User: The target is the major curlin subunit from Enterobacteriaceae, possibly just one domain of it.

Target sequence: MTITQHGGGNGADVGQGSDDSSIDLTQRGFGNSATLDQWNGKNSEMTVKQFGGGNGAAVDQTASNSSVNVTQVGFGNNATAHQY

Starting minibinder: SNTINITAVNGAGLPPEGLEKAVAILLAFAKMSEKEIRRFLRDAFGVPEDDEEIIKRFRRLIKKFANASPKEQPKVIAEMAAFVKELVALLDS

Backbone model:
């Protein structure tokens, strides 16, 4: 799991309990928020990139051999992904 | 294998909740001193503090937003988002 935060006021709540799996979160700017949960899977990938301000992402991944990619550029974008 | 891809770049039009958040962020930028702006752009996007062109463009957009009517605000938010996209592209070069 890799969490990279640049700027101020960025927040992340990340939980990982999947085998041979990865989470890569990058936040650049101000006030970006991510809630990322990766559980009960195998060989799963999660990549979240938030560039700007006030972007929100919520990802819940329990699927195996699967990937979720979220990219937000700008201000006030919200994204939700559920992959089971 | 399954893949979910979500890509959002502000163009025009945000739902009300997103617009409120965007407005709050840009108004916060309007309260920043020039020194704070330089430090923020360096910390967030790797902009050298003496890159006067990029800094001037950011300050110009902030001022444009501060002077915008509510009807104009979504357009200026989109302009700022495009500027952020440019900064991200420079990091990748």
């Amino acid at each position: 799991m890799t969490i990279t935060q640049h700027g101020g006021g960025n927040g992340a709540d990340v939980g990982q309990g999947s085998d041979d799996s990865s989470i890569d979160l990058t936040q650049r700017g101000f006030g970006n928020s991510a809630t990322l949960d990766q559980w009960n899977g195998k060989n799963s990938e999660m990549t979240v990139k938030q560039f700007g301000g006030g972007n929100g992402a919520a990802v819940d991944q329990t699927a195996s051999n699967s990937s979720v990619n979220v990219t937000q550029v700008g201000f006030g974008n919200n994204a939700t992904a559920h992959q089971y | 294998s399954n893949t979910i891809n979500i890509t959002a770049v502000n163009g025009a039009g945000l739902p009300p909740e997103g617009l409120e958040k965007a407005v709050a962020i840009l108004l916060a930028f309007a309260k920043m001193s020039e020194k704070e702006i330089r430090r923020f752009l360096r910390d967030a996007f790797g902009v050298p503090e003496d890159d006067e062109e990029i800094i001037k463009r950011f300050r110009r957009l902030i001022k444009k937003f501060a002077n915008a009517s509510p009807k104009e605000q979504p357009k200026v938010i989109a302009e700022m988002a495009a500027f952020v996209k440019e900064l991200v592209a420079l990091l990748d070069s």

Reply: The structures and binding outcomes discussed here are all computed predictions, not measurements.

User: What does Ile4→Val/Ile25→Leu/Ala44→Glu/Ala81→Leu do to the binder?

Reply: Ile4 pairs with the target's strand and packs on its Val68 and Gln83. Ile25 touches target Phe30, Gly53 and Phe75, Ala44's backbone bonds to Arg28, and Ala81 grazes Val73 to Phe75. Computed binding drops sharply. The mutant has no reliable pose, so its contacts cannot single out a cause.

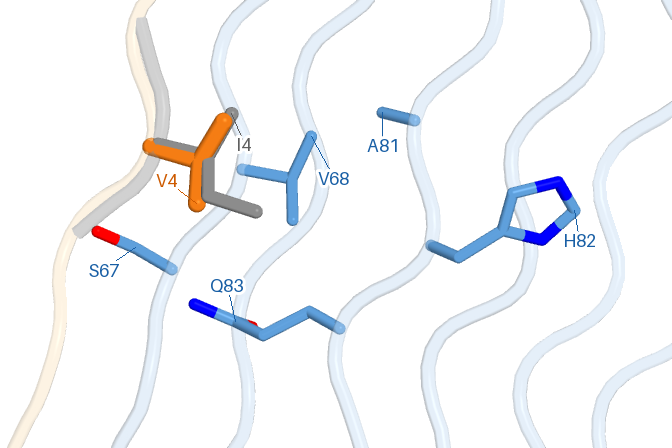
Ile4→Val beside target Val68 and Gln83, with the old side chain gray, the new one orange and target residues blue. Throughout, dashed lines are the polar contacts of just the one model drawn; only those that persist from model to model count as bonds in the text.

User: And Thr7→Glu/Gly18→Thr?

Reply: Thr7 only brushes target Thr71, and Gly18 lies at the edge of Phe75 and Gly76. Computed binding is essentially unchanged. Thr18 hydrogen-bonds to the backbone of target Gly76, but binder Phe29 loses Phe75 and Phe45 loses Gly29, perhaps offsetting the gain. The starting sequence remains the working design.

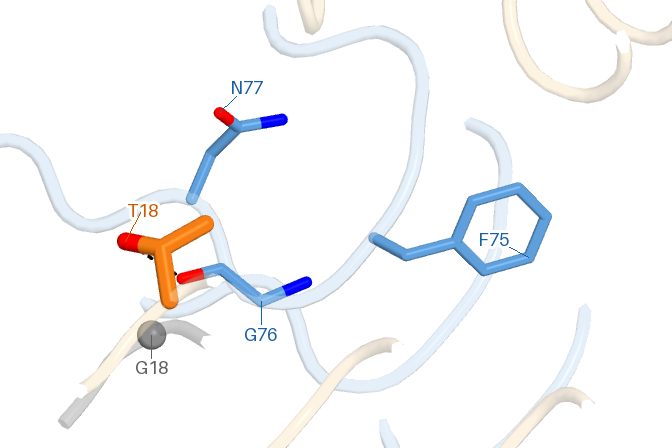
Gly18→Thr near target Phe75, Gly76 and Asn77.

User: What about Asn10→Ile/Met80→Gln/Leu91→Lys?

Reply: Asn10 packs on target Gly74 and Phe75 and hydrogen-bonds to Asn77 and the backbones of Val73 and Phe75. Met80 rests on Phe75, and Leu91 on Arg28. The modelled interaction gets much weaker. Ile10 keeps only the Val73 backbone bond, Gln80 sets a polar group against Phe75, and Lys91 brings positive charge near Arg28. Any of these could contribute.

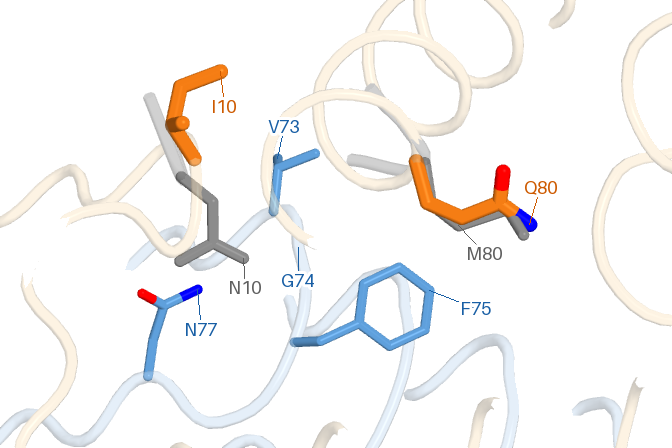
Asn10→Ile and Met80→Gln around target Val73 to Phe75 and Asn77.

User: How does Lys21→Phe/Phe45→Trp fare?

Reply: Lys21 skims target Gly54, Gly76 and Asn78, while Phe45 lies against Arg28 and Gly29. Computed binding goes down steeply. Phe21 reaches Gly54, Trp45 trades Gly29 for Phe51, and binder Phe29 leaves Phe75. The bulkier rings may disturb how the helices sit.

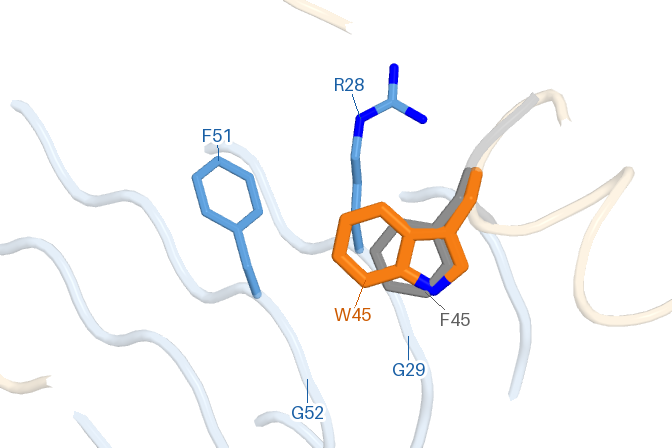
Phe45→Trp among target Arg28, Gly29, Phe51 and Gly52.

User: Take Leu14→Ile/Ile25→Arg/Leu26→Thr/Ala44→Met.

Reply: Leu14 is marginal to the target's Phe75 loop, Ile25 and Leu26 both press on that ring, and Ala44's backbone bonds to target Arg28. The modelled interaction is far weaker, with no trustworthy pose. Charged and polar groups beside Phe75 are plausible causes, though no contacts confirm this.

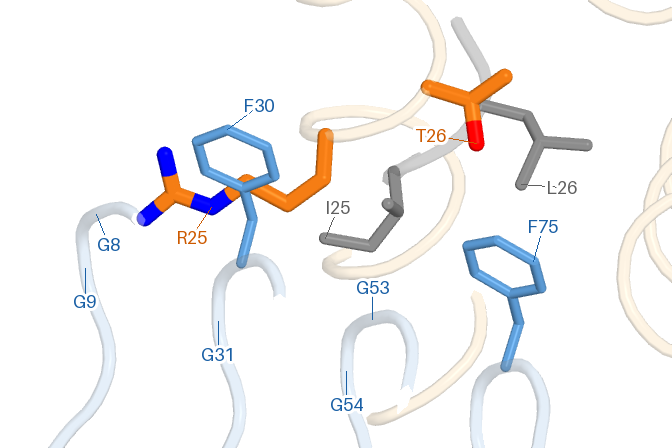
Ile25→Arg and Leu26→Thr near target Phe30, Gly53 and Phe75.

User: What happens with Thr7→Ser/Phe45→Ile?

Reply: Thr7 has slight contact with target Thr71, and Phe45 covers Arg28 and Gly29. Computed binding falls a long way. Ser7 remains peripheral, but Ile45 hardly reaches Arg28, and binder Leu91 loses that arginine too. A flat ring probably suits this spot better than a short, branched side chain.

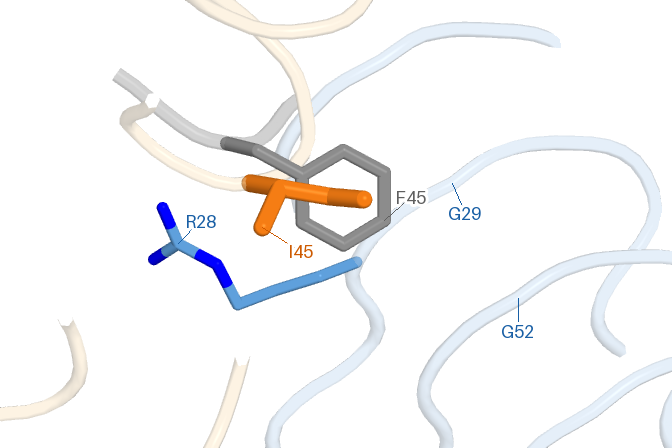
Phe45→Ile beside target Arg28, Gly29 and Gly52.

User: And Ala8→Gln/Val9→Gln/Gly18→Thr/Phe45→Tyr?

Reply: Ala8 pairs with the backbone of target Thr71 and Val73 and touches Asn77. Val9 packs on Val73, Gly18 grazes Phe75 and Gly76, and Phe45 sits on Arg28 and Gly29. Computed binding goes up, and this becomes the working design.

Gln8 keeps the pairing and adds hydrogen bonds to target Gln72 and the Asn78 backbone, while Gln9 still touches Val73. Thr18 bonds to the Gly76 backbone. Tyr45 stays on Arg28 and bonds to the backbones of Arg28 and Gly52. Satisfying these exposed polar groups probably helps, although no single change can claim the gain.

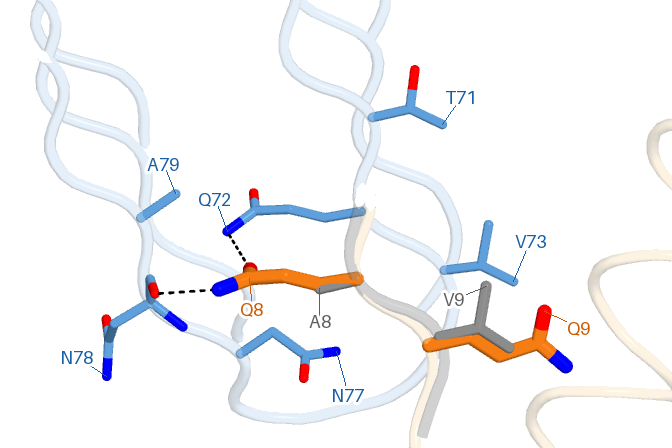
Ala8→Gln and Val9→Gln along target Thr71 to Val73 and Asn77 to Ala79.

User: From there, what does Ser1→Arg/Ile77→Ser do?

Reply: In the working design, Ser1 makes backbone hydrogen bonds with target Ser64 and Ser66, and Ile77 packs on Phe75. The modelled interaction weakens greatly. Arg1 barely reaches Ser66, and Ser77 has no lasting target contact. Both a loosened strand end and reduced cover for Phe75 may matter.

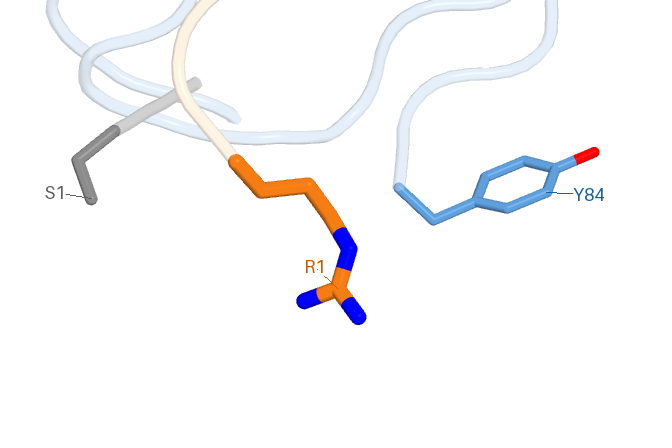
Ser1→Arg with target Tyr84, the old binder overlaid on the new pose.

User: What about Gln8→Ala/Gln9→Phe/Thr18→Gly/Tyr45→Phe?

Reply: Gln8 bonds to target Gln72 and Asn78, Thr18 to Gly76, and Tyr45 to Arg28 and Gly52, while Gln9 touches Val73. Down goes computed binding. The three reversions remove those hydrogen bonds, and Phe9 simply keeps the Val73 contact. This supports the value of the polar set without separating its members.

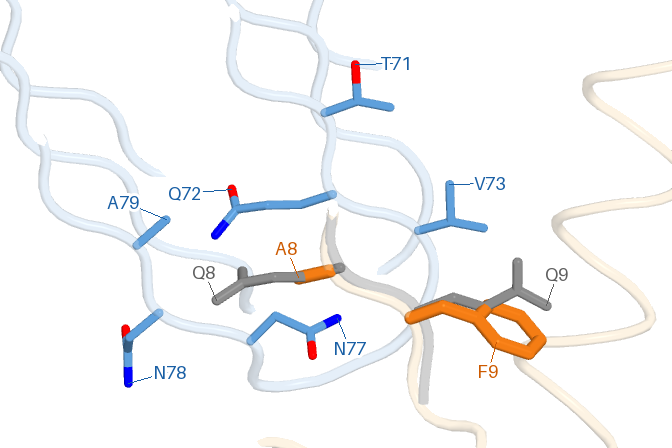
Gln8→Ala and Gln9→Phe beside target Gln72, Val73 and Asn77.

User: And Lys21→Phe/Ile77→Thr?

Reply: Lys21 now packs on target Gly76 and hydrogen-bonds to Asn78, and Ile77 leans on Phe75. The modelled interaction gets weaker. Thr77 still reaches Phe75, but Phe21 loses the Asn78 bond and scarcely meets Gly76, whose bond to binder Thr18 also disappears. A ring seems a poor match for this polar edge.

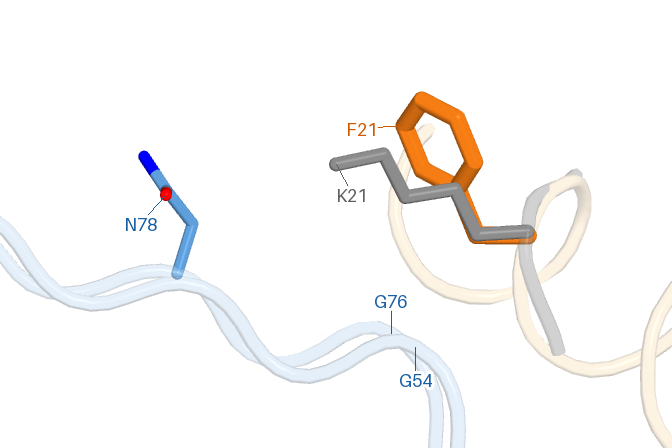
Lys21→Phe near target Gly54, Gly76 and Asn78.

User: How about Gly11→Ser/Ile25→Val?

Reply: Gly11 has no consistent target contact, whereas Ile25 packs on target Gly53, Gly54 and Phe75. The modelled interaction gets stronger, making this the working design. Ser11 stays off the target. Val25 keeps Gly53 and Phe75, and binder Phe29 gains contact with target Phe30 and Phe75. The smaller valine may let the helix settle, though an indirect effect of Ser11 is also possible.

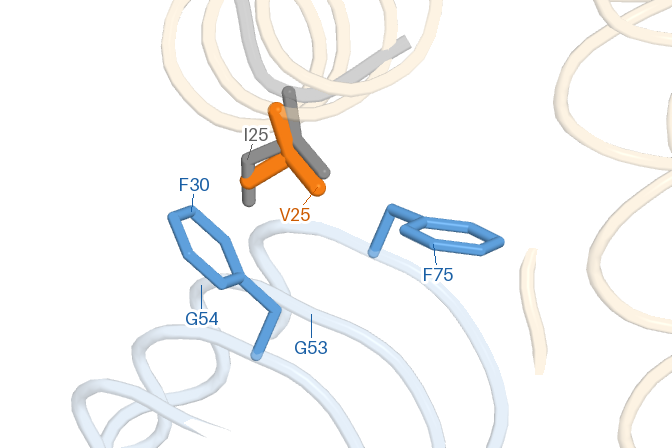
Ile25→Val among target Phe30, Gly53, Gly54 and Phe75.

User: What does Ile4→Lys/Lys21→Arg/Tyr45→Trp give?

Reply: Ile4 packs on target Val68 and Gln83, Lys21 meets Gly76 and Asn78, and Tyr45 bonds to the Arg28 and Gly52 backbones. Computed binding goes down. Lys4 keeps the strand pairing but swaps its packing for a bond to the target's His82 backbone. Arg21 bonds to Gly76 instead of Asn78, and Trp45 touches Arg28 and Phe51 without either of tyrosine's bonds. The new contacts apparently fail to compensate.

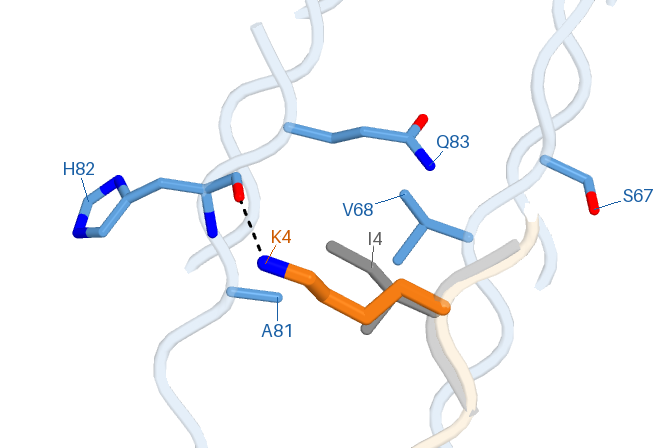
Ile4→Lys beside target Val68, His82 and Gln83.

User: Consider Asn10→Tyr/Ala22→Asn/Phe40→Asp.

Reply: Asn10 hydrogen-bonds to target Phe75's backbone and Asn77, Ala22 touches Phe75, and Phe40 covers Gly29 and Phe30. The mutant's modelled interaction is much weaker. Tyr10 loses both bonds, and Asp40 leaves Gly29 and puts a charge against Phe30. Asn22 gains a bond to Phe75's backbone, but binder Thr18 and Ile77 lose their hold on that loop. As with isoleucine, replacing Asn10 may remove a close polar fit.

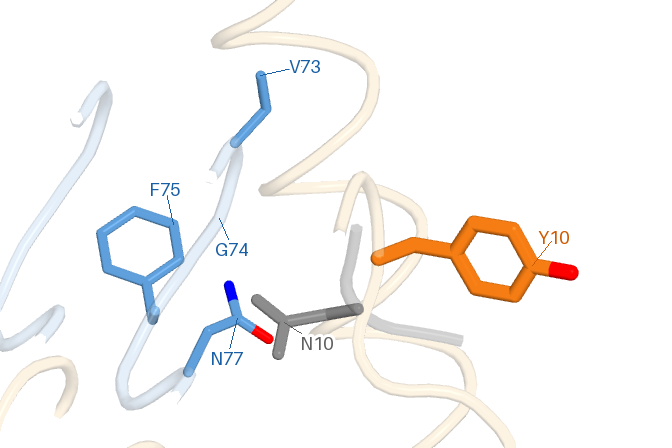
Asn10→Tyr near target Val73 to Phe75 and Asn77.

User: And Phe29→Gln/Asp43→Ala?

Reply: Phe29 bridges target Phe30 and Phe75, while Asp43 only skirts His6 and Gly7. Computed binding goes down sharply, and no dependable pose emerges. Losing an aromatic partner for two target rings is a reasonable guess at the cause, but Ala43 cannot be excluded.

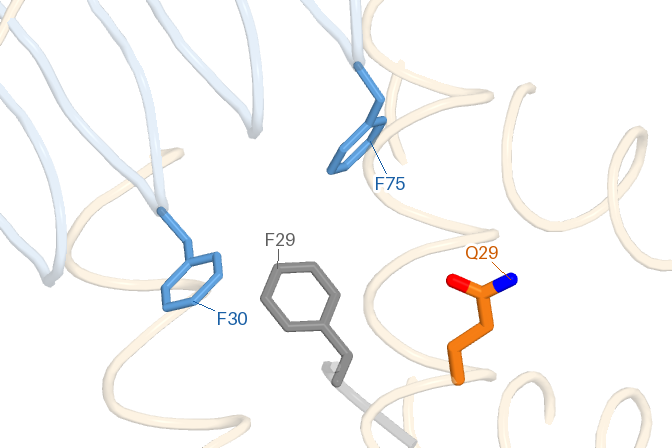
Phe29→Gln with target Phe30 and Phe75, the mutant overlaid on the earlier design's pose.

User: What about Gln8→Tyr/Phe40→Ile?

Reply: Gln8 hydrogen-bonds to target Gln72 and Asn78, and Phe40 lies over Gly29 and Phe30. There is a large fall in computed binding. Tyr8 packs on Gln72, Asn77 and Ala79 but forms neither bond. Ile40 keeps only Phe30, and binder Phe29 loses Phe75. Extra packing at position 8 seemingly cannot cover these losses.

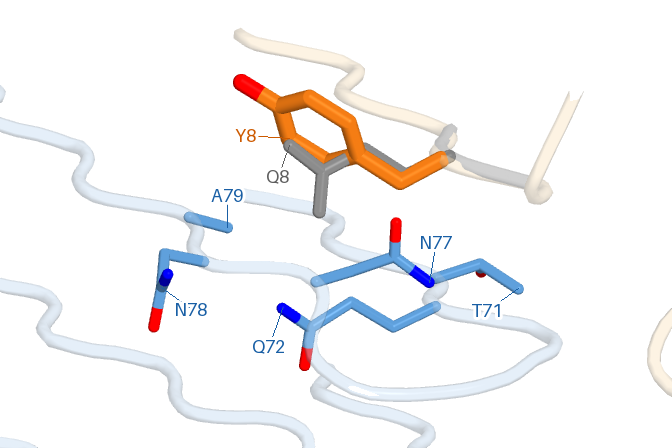
Gln8→Tyr beside target Gln72, Asn77, Asn78 and Ala79.

User: And Ala12→Pro/Leu14→Met/Ala24→Pro?

Reply: None of these residues holds a steady contact with the target. Computed binding goes up, and the mutant becomes the working design. The new side chains also stay off the target. Binder Thr18 gains packing on Asn77 but loses its Gly76 bond, and Phe29 loses Phe30, so contacts do not explain the gain. Proline restricts the backbone and might favor a useful shape.

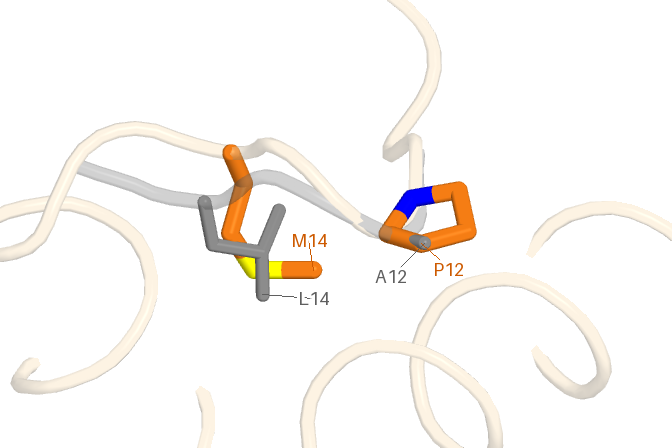
Ala12→Pro and Leu14→Met, with no target residue near enough to show.

User: Which design comes out best overall?

Reply: That one, with a confidently predicted interface and computed binding far above the start. It carries Ala8→Gln/Val9→Gln/Gly11→Ser/Ala12→Pro/Leu14→Met/Gly18→Thr/Ala24→Pro/Ile25→Val/Phe45→Tyr.

Final sequence: SNTINITQQNSPGMPPETLEKAVPVLLAFAKMSEKEIRRFLRDAYGVPEDDEEIIKRFRRLIKKFANASPKEQPKVIAEMAAFVKELVALLDS

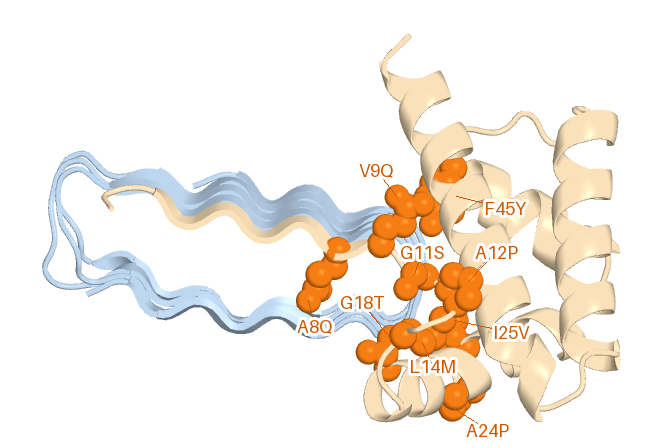
The final complex, with the target pale blue, the binder pale orange and side chains that differ from the start as orange spheres.

User: So what does this target want from a binder?

Reply: The predictions favor a strand that pairs, through binder positions 2 to 8, with target Ser67 to Val73, placing hydrophobic Ile4 and Ile6 on Val68 and Val70. Beyond that they favor side-chain hydrogen bonds: Gln8 to target Gln72 and Asn78, and Asn10 to Asn77 and the Phe75 backbone.

Target Phe75 is best surrounded by nonpolar side chains, here Ala22, Val25, Leu26, Phe29, Ile77 and Met80, with polar Thr18 and Lys21 alongside at Gly76. Binder Phe40 covers target Gly29 and Phe30, and Val84 and Val88 meet Phe51. At target Arg28, the favored partners are Leu91 and Tyr45, whose ring packs while its hydroxyl can reach the backbone.

Since the changes come in groups, the warnings are inferences. The predictions disfavor polar or charged replacements against Phe75 and Phe30, positive charge near Arg28, tryptophan or isoleucine at binder position 45, and bulky substitutes that give up the hydrogen bonds at positions 8, 10 and 21.